Shaping an antibody Fv against KhpA

An arginine projects from a helix of the bacterial RNA-binding protein KhpA, our target, and meets both chains of the starting antibody Fv. The site around it combines other basic residues, a hydrophobic patch and an exposed strand.

Target: MKKALKYIVSQIVDNPEKVEIGELEDQEMINFTITVASSDMGRIIGKNGKVIRAIRNVVKISAIKQNKKINIALIENTPQPLA

Starting Fv: VH: EVQLVESGGGLVQPGGSLRLSCAASGFSLSYYGMNWVRQAPGKGLEWVGEIDNEGDDVTTHYAESVKGRFTISRDDSKNSLYLQMNSLKTEDTAVYYCARLTEGVKIPSEGGTDEFPWGQGTTVTVSS VL: DIVMTQTPLSLSVTPGQPASISCKSSQSLRFNEDDSDLNWVLQKPGQSPQRLIYEASNRASGVPDRFSGSGSGTDFTLKISRVEAEDVGVYYCMQLLDWPTFGQGTKLEIK

In silico complex, binder last:
Amino acid sequence: MKKALKYIVSQIVDNPEKVEIGELEDQEMINFTITVASSDMGRIIGKNGKVIRAIRNVVKISAIKQNKKINIALIENTPQPLA
Amino acid sequence: EVQLVESGGGLVQPGGSLRLSCAASGFSLSYYGMNWVRQAPGKGLEWVGEIDNEGDDVTTHYAESVKGRFTISRDDSKNSLYLQMNSLKTEDTAVYYCARLTEGVKIPSEGGTDEFPWGQGTTVTVSS
Amino acid sequence: DIVMTQTPLSLSVTPGQPASISCKSSQSLRFNEDDSDLNWVLQKPGQSPQRLIYEASNRASGVPDRFSGSGSGTDFTLKISRVEAEDVGVYYCMQLLDWPTFGQGTKLEIK
């Protein structure tokens, strides 16, 4: 899943070299972290959150097959853009 | 702390104009699509419009009741959202909220717990 | 527009008792096989609205677990397992599948 997610996110953003995917599993949960450049945060979220929702749906299908729930956290390389 | 603060409400005559502001703090407005929602006295919530956050092409959408009269804009350098209201009618009398209605996305660097922030509202009264 | 219809429009509950609010949409709110974009919002007296439930059944951060949402497609329910005095206010269902629309609201009072 991690490789597929990195590929998808890298195709959406302007700075694919800044994309990092983290994956941490526990008993019932898979926790993903998606790191992108600050300038790409709006692009990965998308209009009304529809891009990040689509990403979540793809990941959720795989996690259901493993009988696990998912959580996604979105991380910017820089916490805030320079003013 | 994630916060939205509206301002610019007041009393205006029918046919008049008013500009509302919404200042965001604790998060980057540029990441999100934003919405205006209003509530007439003693009535329920009514969506007014949205402005997206997608790339170079910023698009807006409006409820039919305000289309052509209201304009939503944003200034991401000031972390602010605006609602320009023209040709105001008495039925536009309401408390106006700005809100982030976007699906709950956890961004740990934001620090706050409010995934779906609403402002406190600003009151617009359209009366002769 | 997607029309959202709530029942009841008013609800008076003895403290400690359960409460249930129904919301029906004029169109399916599914955005995939299992999930629907139905949200519940509470407006306490004199306050701004706050999200309680998103995607039909997920509690927003800080929302007590006595609140639960269920349903899919066109029929949805918000339940409060044990009503407390702080739960007084107006509850709205809201869909985000398309341009947002709200139900009429359900006023919850303590009797």
């Amino acid at each position: 899943m991690k490789k597929a997610l990195k590929y998808i996110v890298s195709q959406i953003v302007d700075n694919p070299e800044k994309v990092e995917i983290g994956e941490l599993e526990d008993q019932e949960m898979i926790n993903f972290t998606i790191t992108v450049a600050s300038s790409d945060m709006g692009r990965i979220i998308g209009k009304n959150g529809k891009v990040i929702r689509a990403i979540r749906n793809v990941v959720k299908i795989s996690a259901i097959k493993q009988n696990k729930k998912i959580n996604i956290a979105l991380i910017e390389n820089t916490p805030q853009p320079l003013a | 702390e994630v916060q939205l603060v509206e301002s610019g409400g007041g009393l205006v005559q029918p046919g008049g104009s008013l500009r509302l502001s919404c200042a965001a703090s604790g998060f980057s407005l540029s990441y999100y699509g934003m919405n205006w929602v209003r509530q007439a006295p003693g009535k329920g919530l009514e969506w007014v419009g949205e402005i997206d956050n997608e790339g170079d092409d910023v698009t807006t959408h409006y409820a039919e009741s305000v289309k052509g009269r209201f304009t939503i804009s944003r200034d991401d350098s000031k972390n602010s959202l605006y609602l320009q209201m023209n040709s105001l009618k008495t039925e536009d009398t309401a408390v106006y909220y700005c809100a982030r209605l976007t699906e709950g996305v956890k961004i740990p660097s934001e620090g706050g717990t409010d995934e779906f922030p609403w402002g406190q509202g600003t009151t617009v009264t359209v009366s002769s | 527009d997607i029309v959202m219809t709530q029942t009841p429009l008013s609800l008076s509950v003895t403290p400690g008792q359960p409460a249930s609010i129904s919301c029906k949409s004029s169109q399916s709110l599914r955005f995939n096989e299992d999930d629907s974009d139905l949200n519940w919002v509470l407006q306490k007296p004199g306050q701004s609205p706050q999200r309680l439930i998103y995607e039909a059944s997920n509690r927003a951060s800080g929302v007590p677990d006595r609140f639960s949402g269920s349903g899919s497609g066109t029929d949805f329910t918000l339940k409060i397992s044990r009503v407390e005095a702080e739960d007084v206010g107006v509850y709205y269902c809201m869909q985000l599948l398309d341009w947002p629309t709200f139900g009429q609201g359900t006023k919850l009072e303590i009797k």

All structures and outcomes here are computed predictions, untested by experiment. Numbering is sequential along each chain. Binder residues are marked heavy-chain or light-chain, and unmarked ones belong to KhpA. The parent is the best design so far, and it changes only when a variant beats it.

Variant 1. The heavy-chain Y31T + light-chain D35N variant is predicted to bind far less tightly than the parent. The tyrosine rests against M41 and E76 and hydrogen-bonds to E76, while the aspartate forms a salt bridge with K60. The variant cannot be placed reliably, so lost reach and lost charge are only plausible causes.

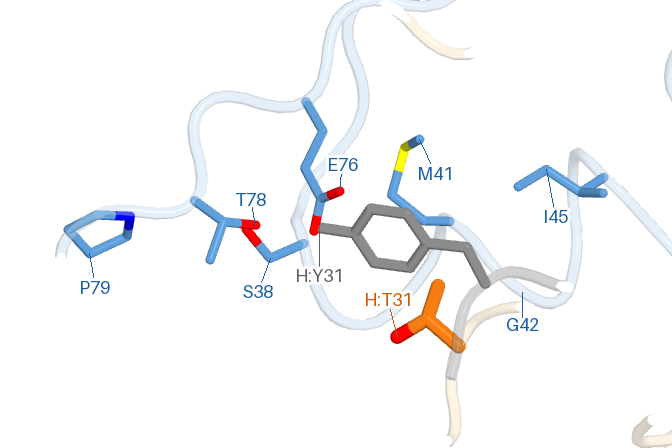
Heavy-chain Y31T near M41 and E76, with the old side chain gray, the new one orange and target residues blue. Each close-up shows one of several predicted models, with close polar atoms joined by dashes; the text goes by what most predictions agree on, which may be fewer bonds.

Variant 2. Consider heavy-chain S30R + light-chain F31D, which greatly worsens predicted binding. The serine only grazes G42, whereas the phenylalanine lies against R53. No dependable binding geometry emerges. Losing the ring may hurt, as may bringing arginine to a basic surface.

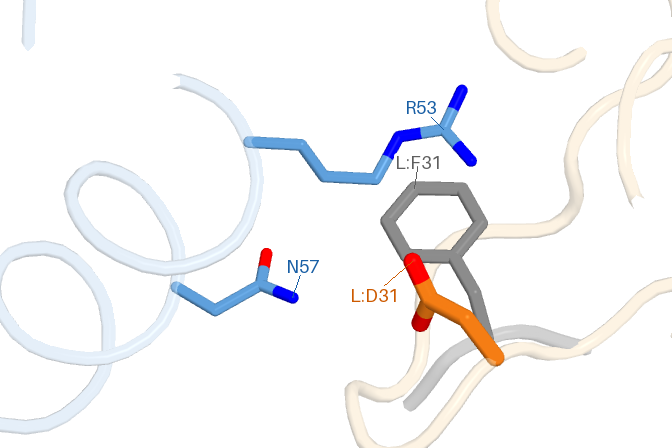
Light-chain F31D, laid onto the parent's pose, beside R53 and N57.

Variant 3. Swap in heavy-chain G26L + light-chain N32L and the Fv is expected to bind much like the parent. The heavy-chain leucine brushes L82 and A83, and the light-chain leucine trades a hydrogen bond to N57 for packing. Light-chain E55 gains a salt bridge to R56 as light-chain D35 loses its bridge to K60, so gains and losses may cancel. Neither replacement is kept.

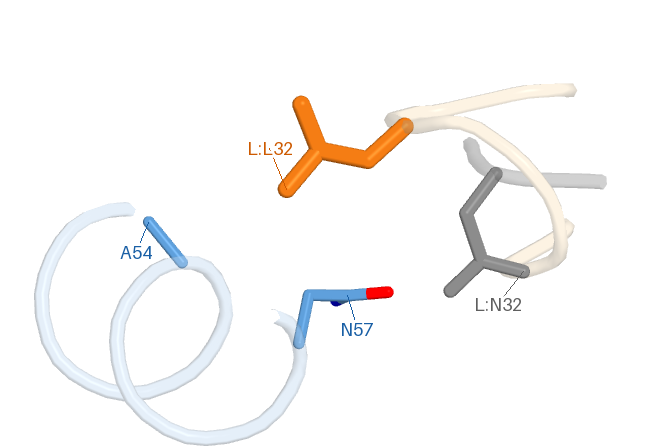
Light-chain N32L beside target A54 and N57.

Variant 4. The heavy-chain Y32L + light-chain N32H variant is modelled as binding less tightly than the parent. The original residues pack against I45 and hydrogen-bond to N57, respectively. The new complex is too uncertain to show what either replacement does.

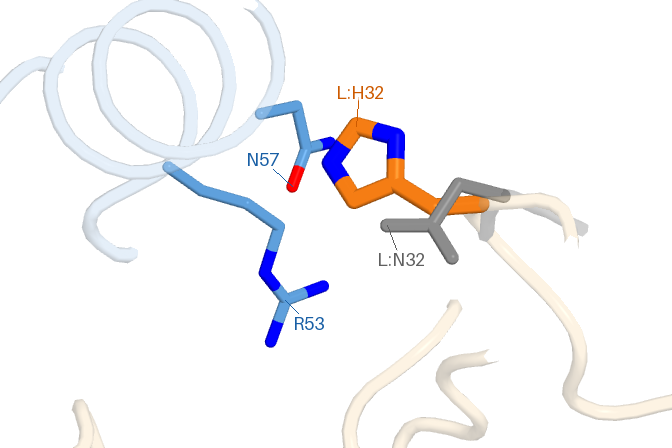
Light-chain N32H, overlaid on the parent's pose, near R53 and N57.

Variant 5. Consider heavy-chain I107Y + light-chain F31W, which worsens predicted binding. In the parent, the isoleucine meets M41 and the phenylalanine meets R53. Larger side chains may crowd these spots, although there is no trustworthy placement to confirm it.

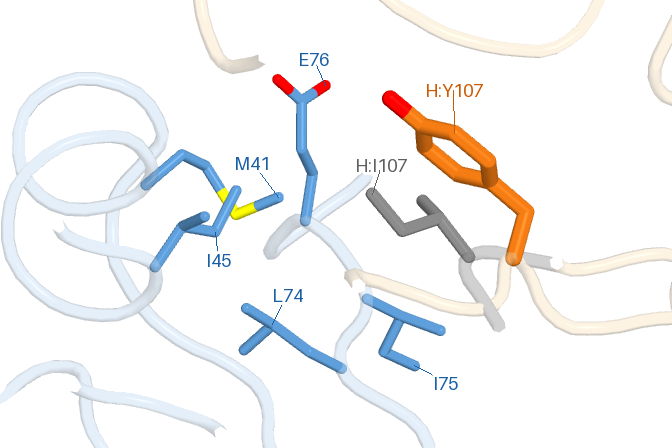
Heavy-chain I107Y among M41, I45 and L74.

Variant 6. Swap in heavy-chain G55A + light-chain D37A and the Fv ends up a far stronger predicted binder. Heavy-chain position 55 skims R43 before and after, while the light-chain alanine gives up a salt bridge to R53. That arginine now hydrogen-bonds to the backbone of light-chain L96, light-chain E55 pairs with R56, and heavy-chain K106 bonds to N71, though some packing on A73 and L74 goes. Removing the aspartate may let the interface settle more favorably. Both replacements enter the parent.

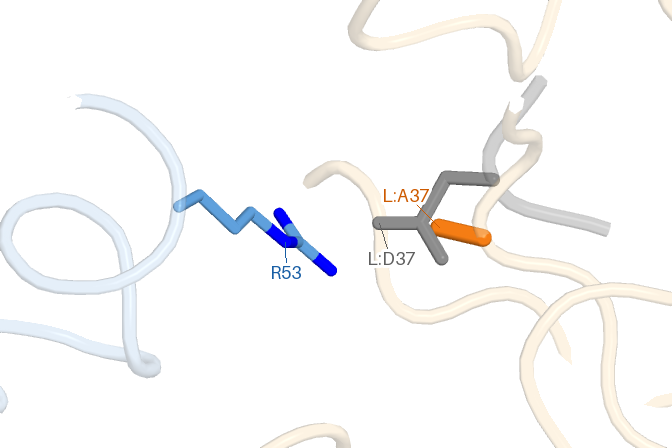
Light-chain D37A beside R53.

Variant 7. The heavy-chain G104D + heavy-chain E110H variant is computed to bind less tightly than the parent. Where glycine hardly reaches R56, aspartate packs against it and forms a salt bridge. The histidine adds a faint touch on E76. These contacts do not explain the decline, but the loop may need glycine's flexibility.

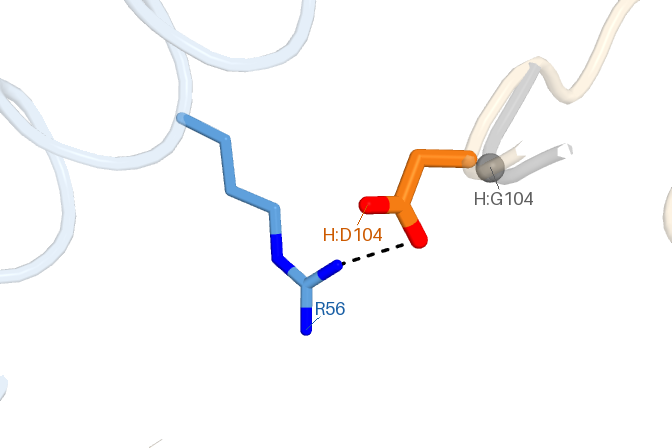
Heavy-chain G104D beside R56.

Variant 8. Consider heavy-chain T59V + light-chain D34P, which sharply worsens modelled binding. The valine loses only a marginal contact with K47, but the proline loses both packing and a salt bridge with K60. New contacts elsewhere, including heavy-chain E50 with K47, do not compensate. The lost charge pair is a likely cost, and proline may also constrain its loop.

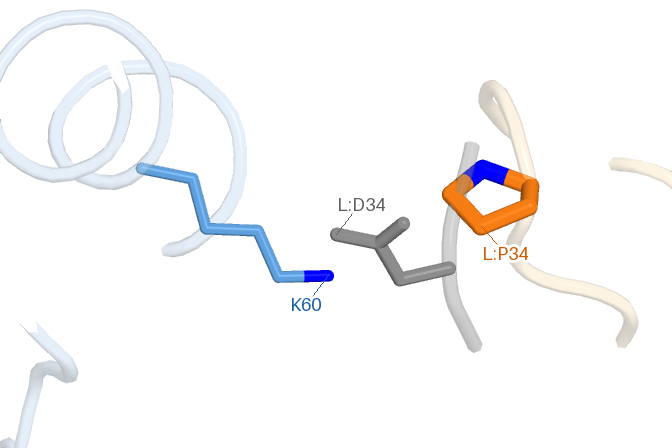
Light-chain D34P beside K60.

Variant 9. Swap in heavy-chain G26S + heavy-chain P108I and the Fv becomes a stronger predicted binder. The serine makes no lasting contact. The proline packs only against A73, whereas isoleucine also reaches I75 and forms a backbone hydrogen bond with L74. Unlike proline, it has a backbone NH to offer a strand, which probably helps. Heavy-chain I107 also gains packing on L74, and heavy-chain D56 pairs with R43. Both replacements are carried forward.

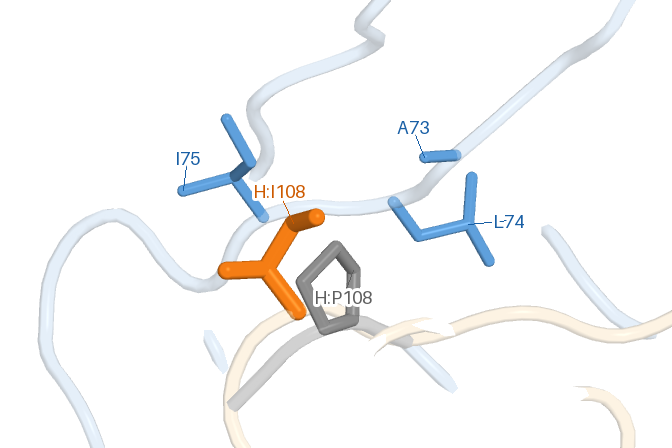
Heavy-chain P108I alongside A73, L74 and I75.

Variant 10. The heavy-chain K106E + light-chain L96D variant is predicted to bind less tightly than the parent. Glutamate preserves the bonds to N71 and L74 and adds packing on A73, and aspartate adds a salt bridge to R53. The cost may lie elsewhere, since heavy-chain Y31 loses its hydrogen bond to E76 and heavy-chain D56 its bridge to R43.

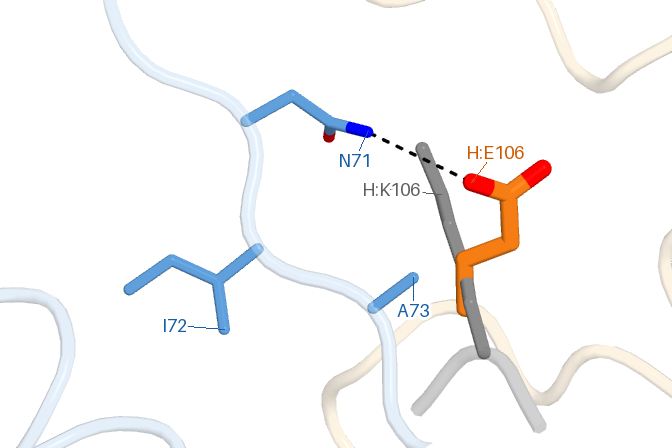
Heavy-chain K106E alongside N71, I72 and A73.

Variant 11. Consider heavy-chain G104D + heavy-chain E110H on the current parent, where it greatly worsens predicted binding. The glycine only brushes I52, while aspartate pairs with R53 and makes a backbone hydrogen bond to R56. The histidine stays off the target. Heavy-chain V105 shifts from I45 to I52 and heavy-chain K106 loses N71, suggesting a disturbed CDR-H3 loop.

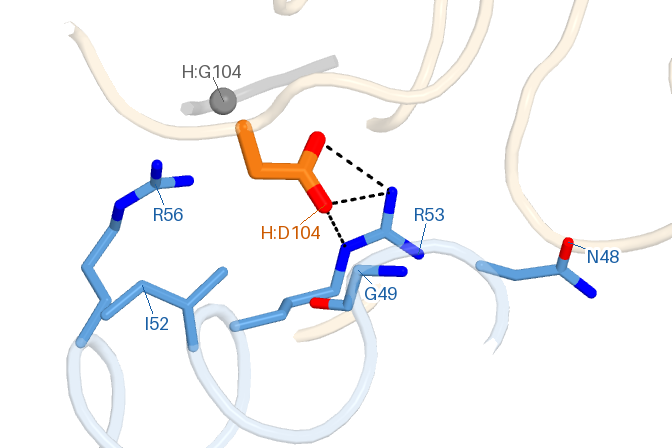
Heavy-chain G104D near I52, R53 and R56.

Variant 12. Swap in heavy-chain L101F + light-chain A37D and the Fv ends up a far weaker binder in the model. The phenylalanine just reaches N48. The aspartate restores the R53 salt bridge, but hydrogen bonds from heavy-chain K106 to N71 and light-chain N32 to N57 disappear. Together with variant 6, this suggests that the bridge costs more than it gives, although neither variant isolates it.

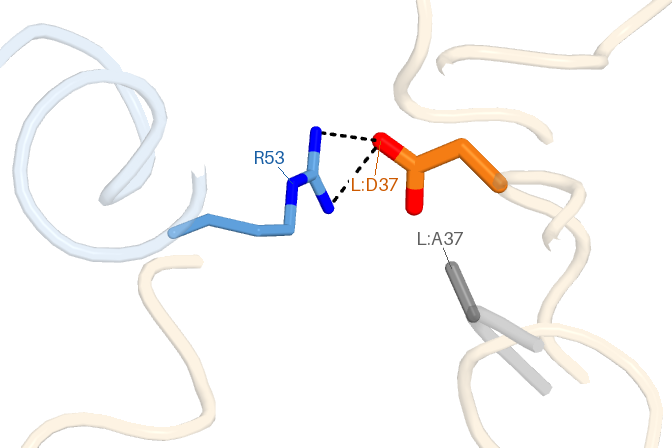
Light-chain A37D beside R53.

Variant 13. The heavy-chain G104D + light-chain A37D variant is expected to bind far less tightly than the parent. Two small residues with little target contact become aspartates that both pair with R53. Meanwhile light-chain D34 lets go of K60, and heavy-chain K106 of N71. Stripping water from two carboxylates and crowding them around one arginine may be costly.

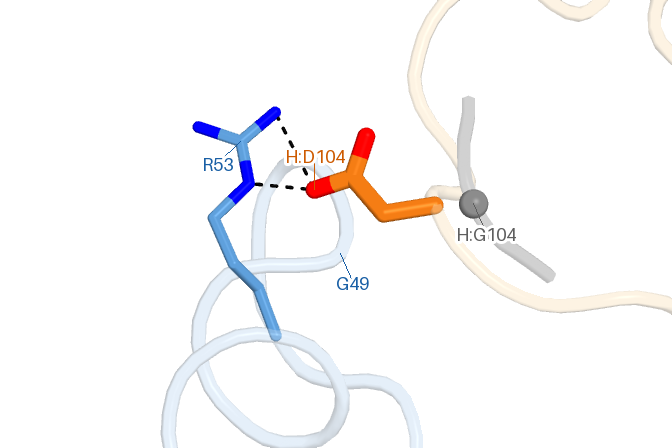
Heavy-chain G104D near G49 and R53.

Variant 14. Consider heavy-chain N53T + light-chain F31L, which greatly weakens computed binding. Threonine loses the asparagine's hydrogen bond to the G42 backbone. Leucine keeps the contacts with R53 and N57 but misses R56, which the ring also covers. Either loss could matter.

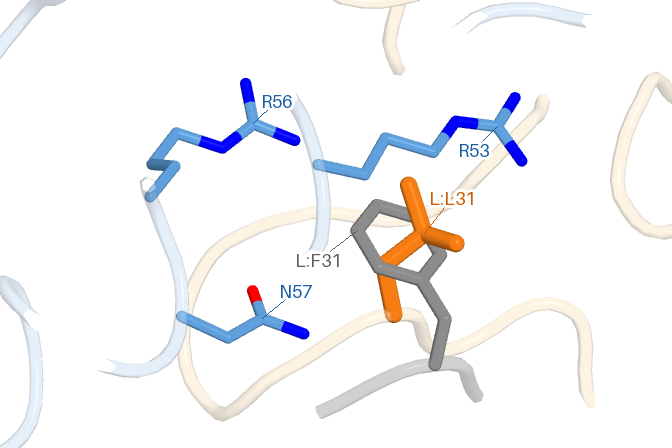
Light-chain F31L near R53, R56 and N57.

Variant 15. Swap in light-chain F31E + light-chain E33Y and the Fv ends up a much weaker predicted binder. Glutamate replaces ring packing on R53 and R56 with salt bridges and loses the backbone bond to N57. Tyrosine firms up a slight contact with I64, while heavy-chain contacts with R43 and N71 are lost. The flat guanidinium groups of these arginines may suit an aromatic face better than another charge.

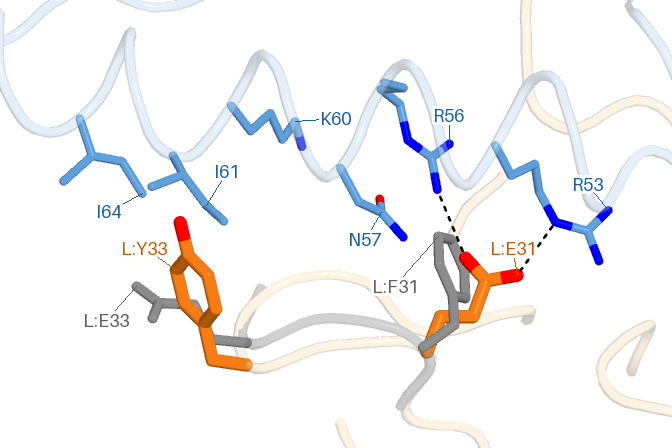
Light-chain F31E + light-chain E33Y near R53, R56, N57 and I64.

Variant 16. The heavy-chain Y31I + light-chain F31H variant is modelled as binding far less tightly than the parent. Isoleucine keeps M41 and reaches T78, but it has no hydroxyl to bond with E76, which turns to heavy-chain Y32. Histidine, like leucine earlier, holds R53 and N57 but not R56. Both original rings seem to supply useful reach.

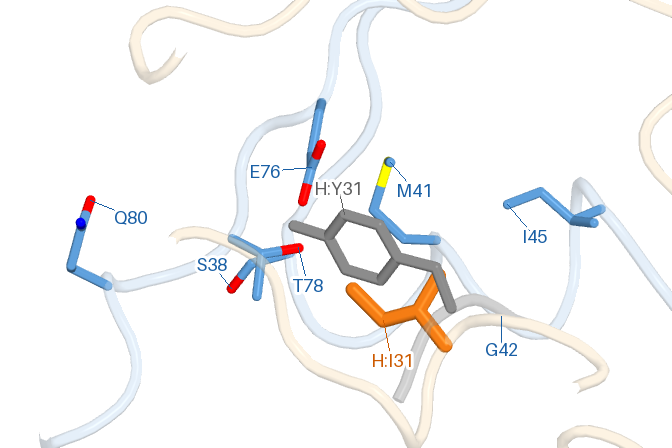
Heavy-chain Y31I near M41, E76 and T78.

Variant 17. Consider heavy-chain I107N + light-chain D34Y, which severely worsens predicted binding. Asparagine exchanges packing on M41 and L74 for a hydrogen bond to E76, while heavy-chain Y31 and heavy-chain S109 lose theirs. Tyrosine abandons K60 for I64. The Fv thus gives up both a hydrophobic anchor and a salt bridge, and either may account for the drop.

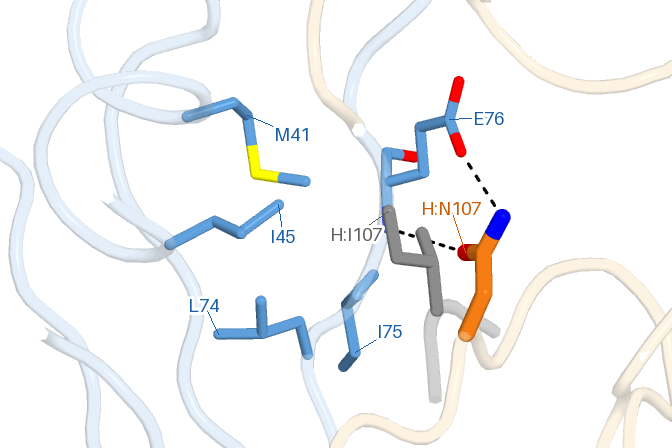
Heavy-chain I107N among M41, L74 and E76.

The best design overall is variant 9, which carries heavy-chain G26S + G55A + P108I and light-chain D37A. It is predicted to bind far better than the starting Fv, and its interface is modelled with confidence.

Final Fv: VH: EVQLVESGGGLVQPGGSLRLSCAASSFSLSYYGMNWVRQAPGKGLEWVGEIDNEADDVTTHYAESVKGRFTISRDDSKNSLYLQMNSLKTEDTAVYYCARLTEGVKIISEGGTDEFPWGQGTTVTVSS VL: DIVMTQTPLSLSVTPGQPASISCKSSQSLRFNEDDSALNWVLQKPGQSPQRLIYEASNRASGVPDRFSGSGSGTDFTLKISRVEAEDVGVYYCMQLLDWPTFGQGTKLEIK

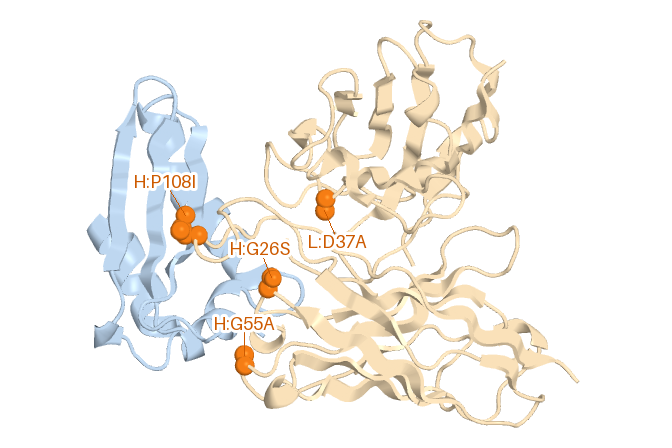
The final complex, with KhpA pale blue, the Fv pale orange and side chains that differ from the start as orange spheres.

What does KhpA want from a binder? Because replacements come in pairs, preferences at single positions remain inferences. Along the strand, the predictions favor backbone hydrogen bonds to L74 from heavy-chain K106 and heavy-chain I108, with aliphatic side chains at heavy-chain positions 107 and 108 covering M41 and A73 to I75. Nearby they favor heavy-chain Y31 spanning M41 and E76, heavy-chain N53 bonding to G42, and acidic heavy-chain D56 facing R43.

On the basic helix, they favor phenylalanine at light-chain position 31, lying across R53 and R56, and a small neutral residue at light-chain position 37. Acids suit light-chain positions 34 and 35, facing K60, and light-chain position 55, facing R56. The predictions disfavor proline at heavy-chain position 108, polar or bulky replacements at heavy-chain position 107, and extra acids around R53, whether at heavy-chain position 104 or light-chain positions 31, 37 and 96. On this surface, a new salt bridge often comes at the expense of contacts elsewhere.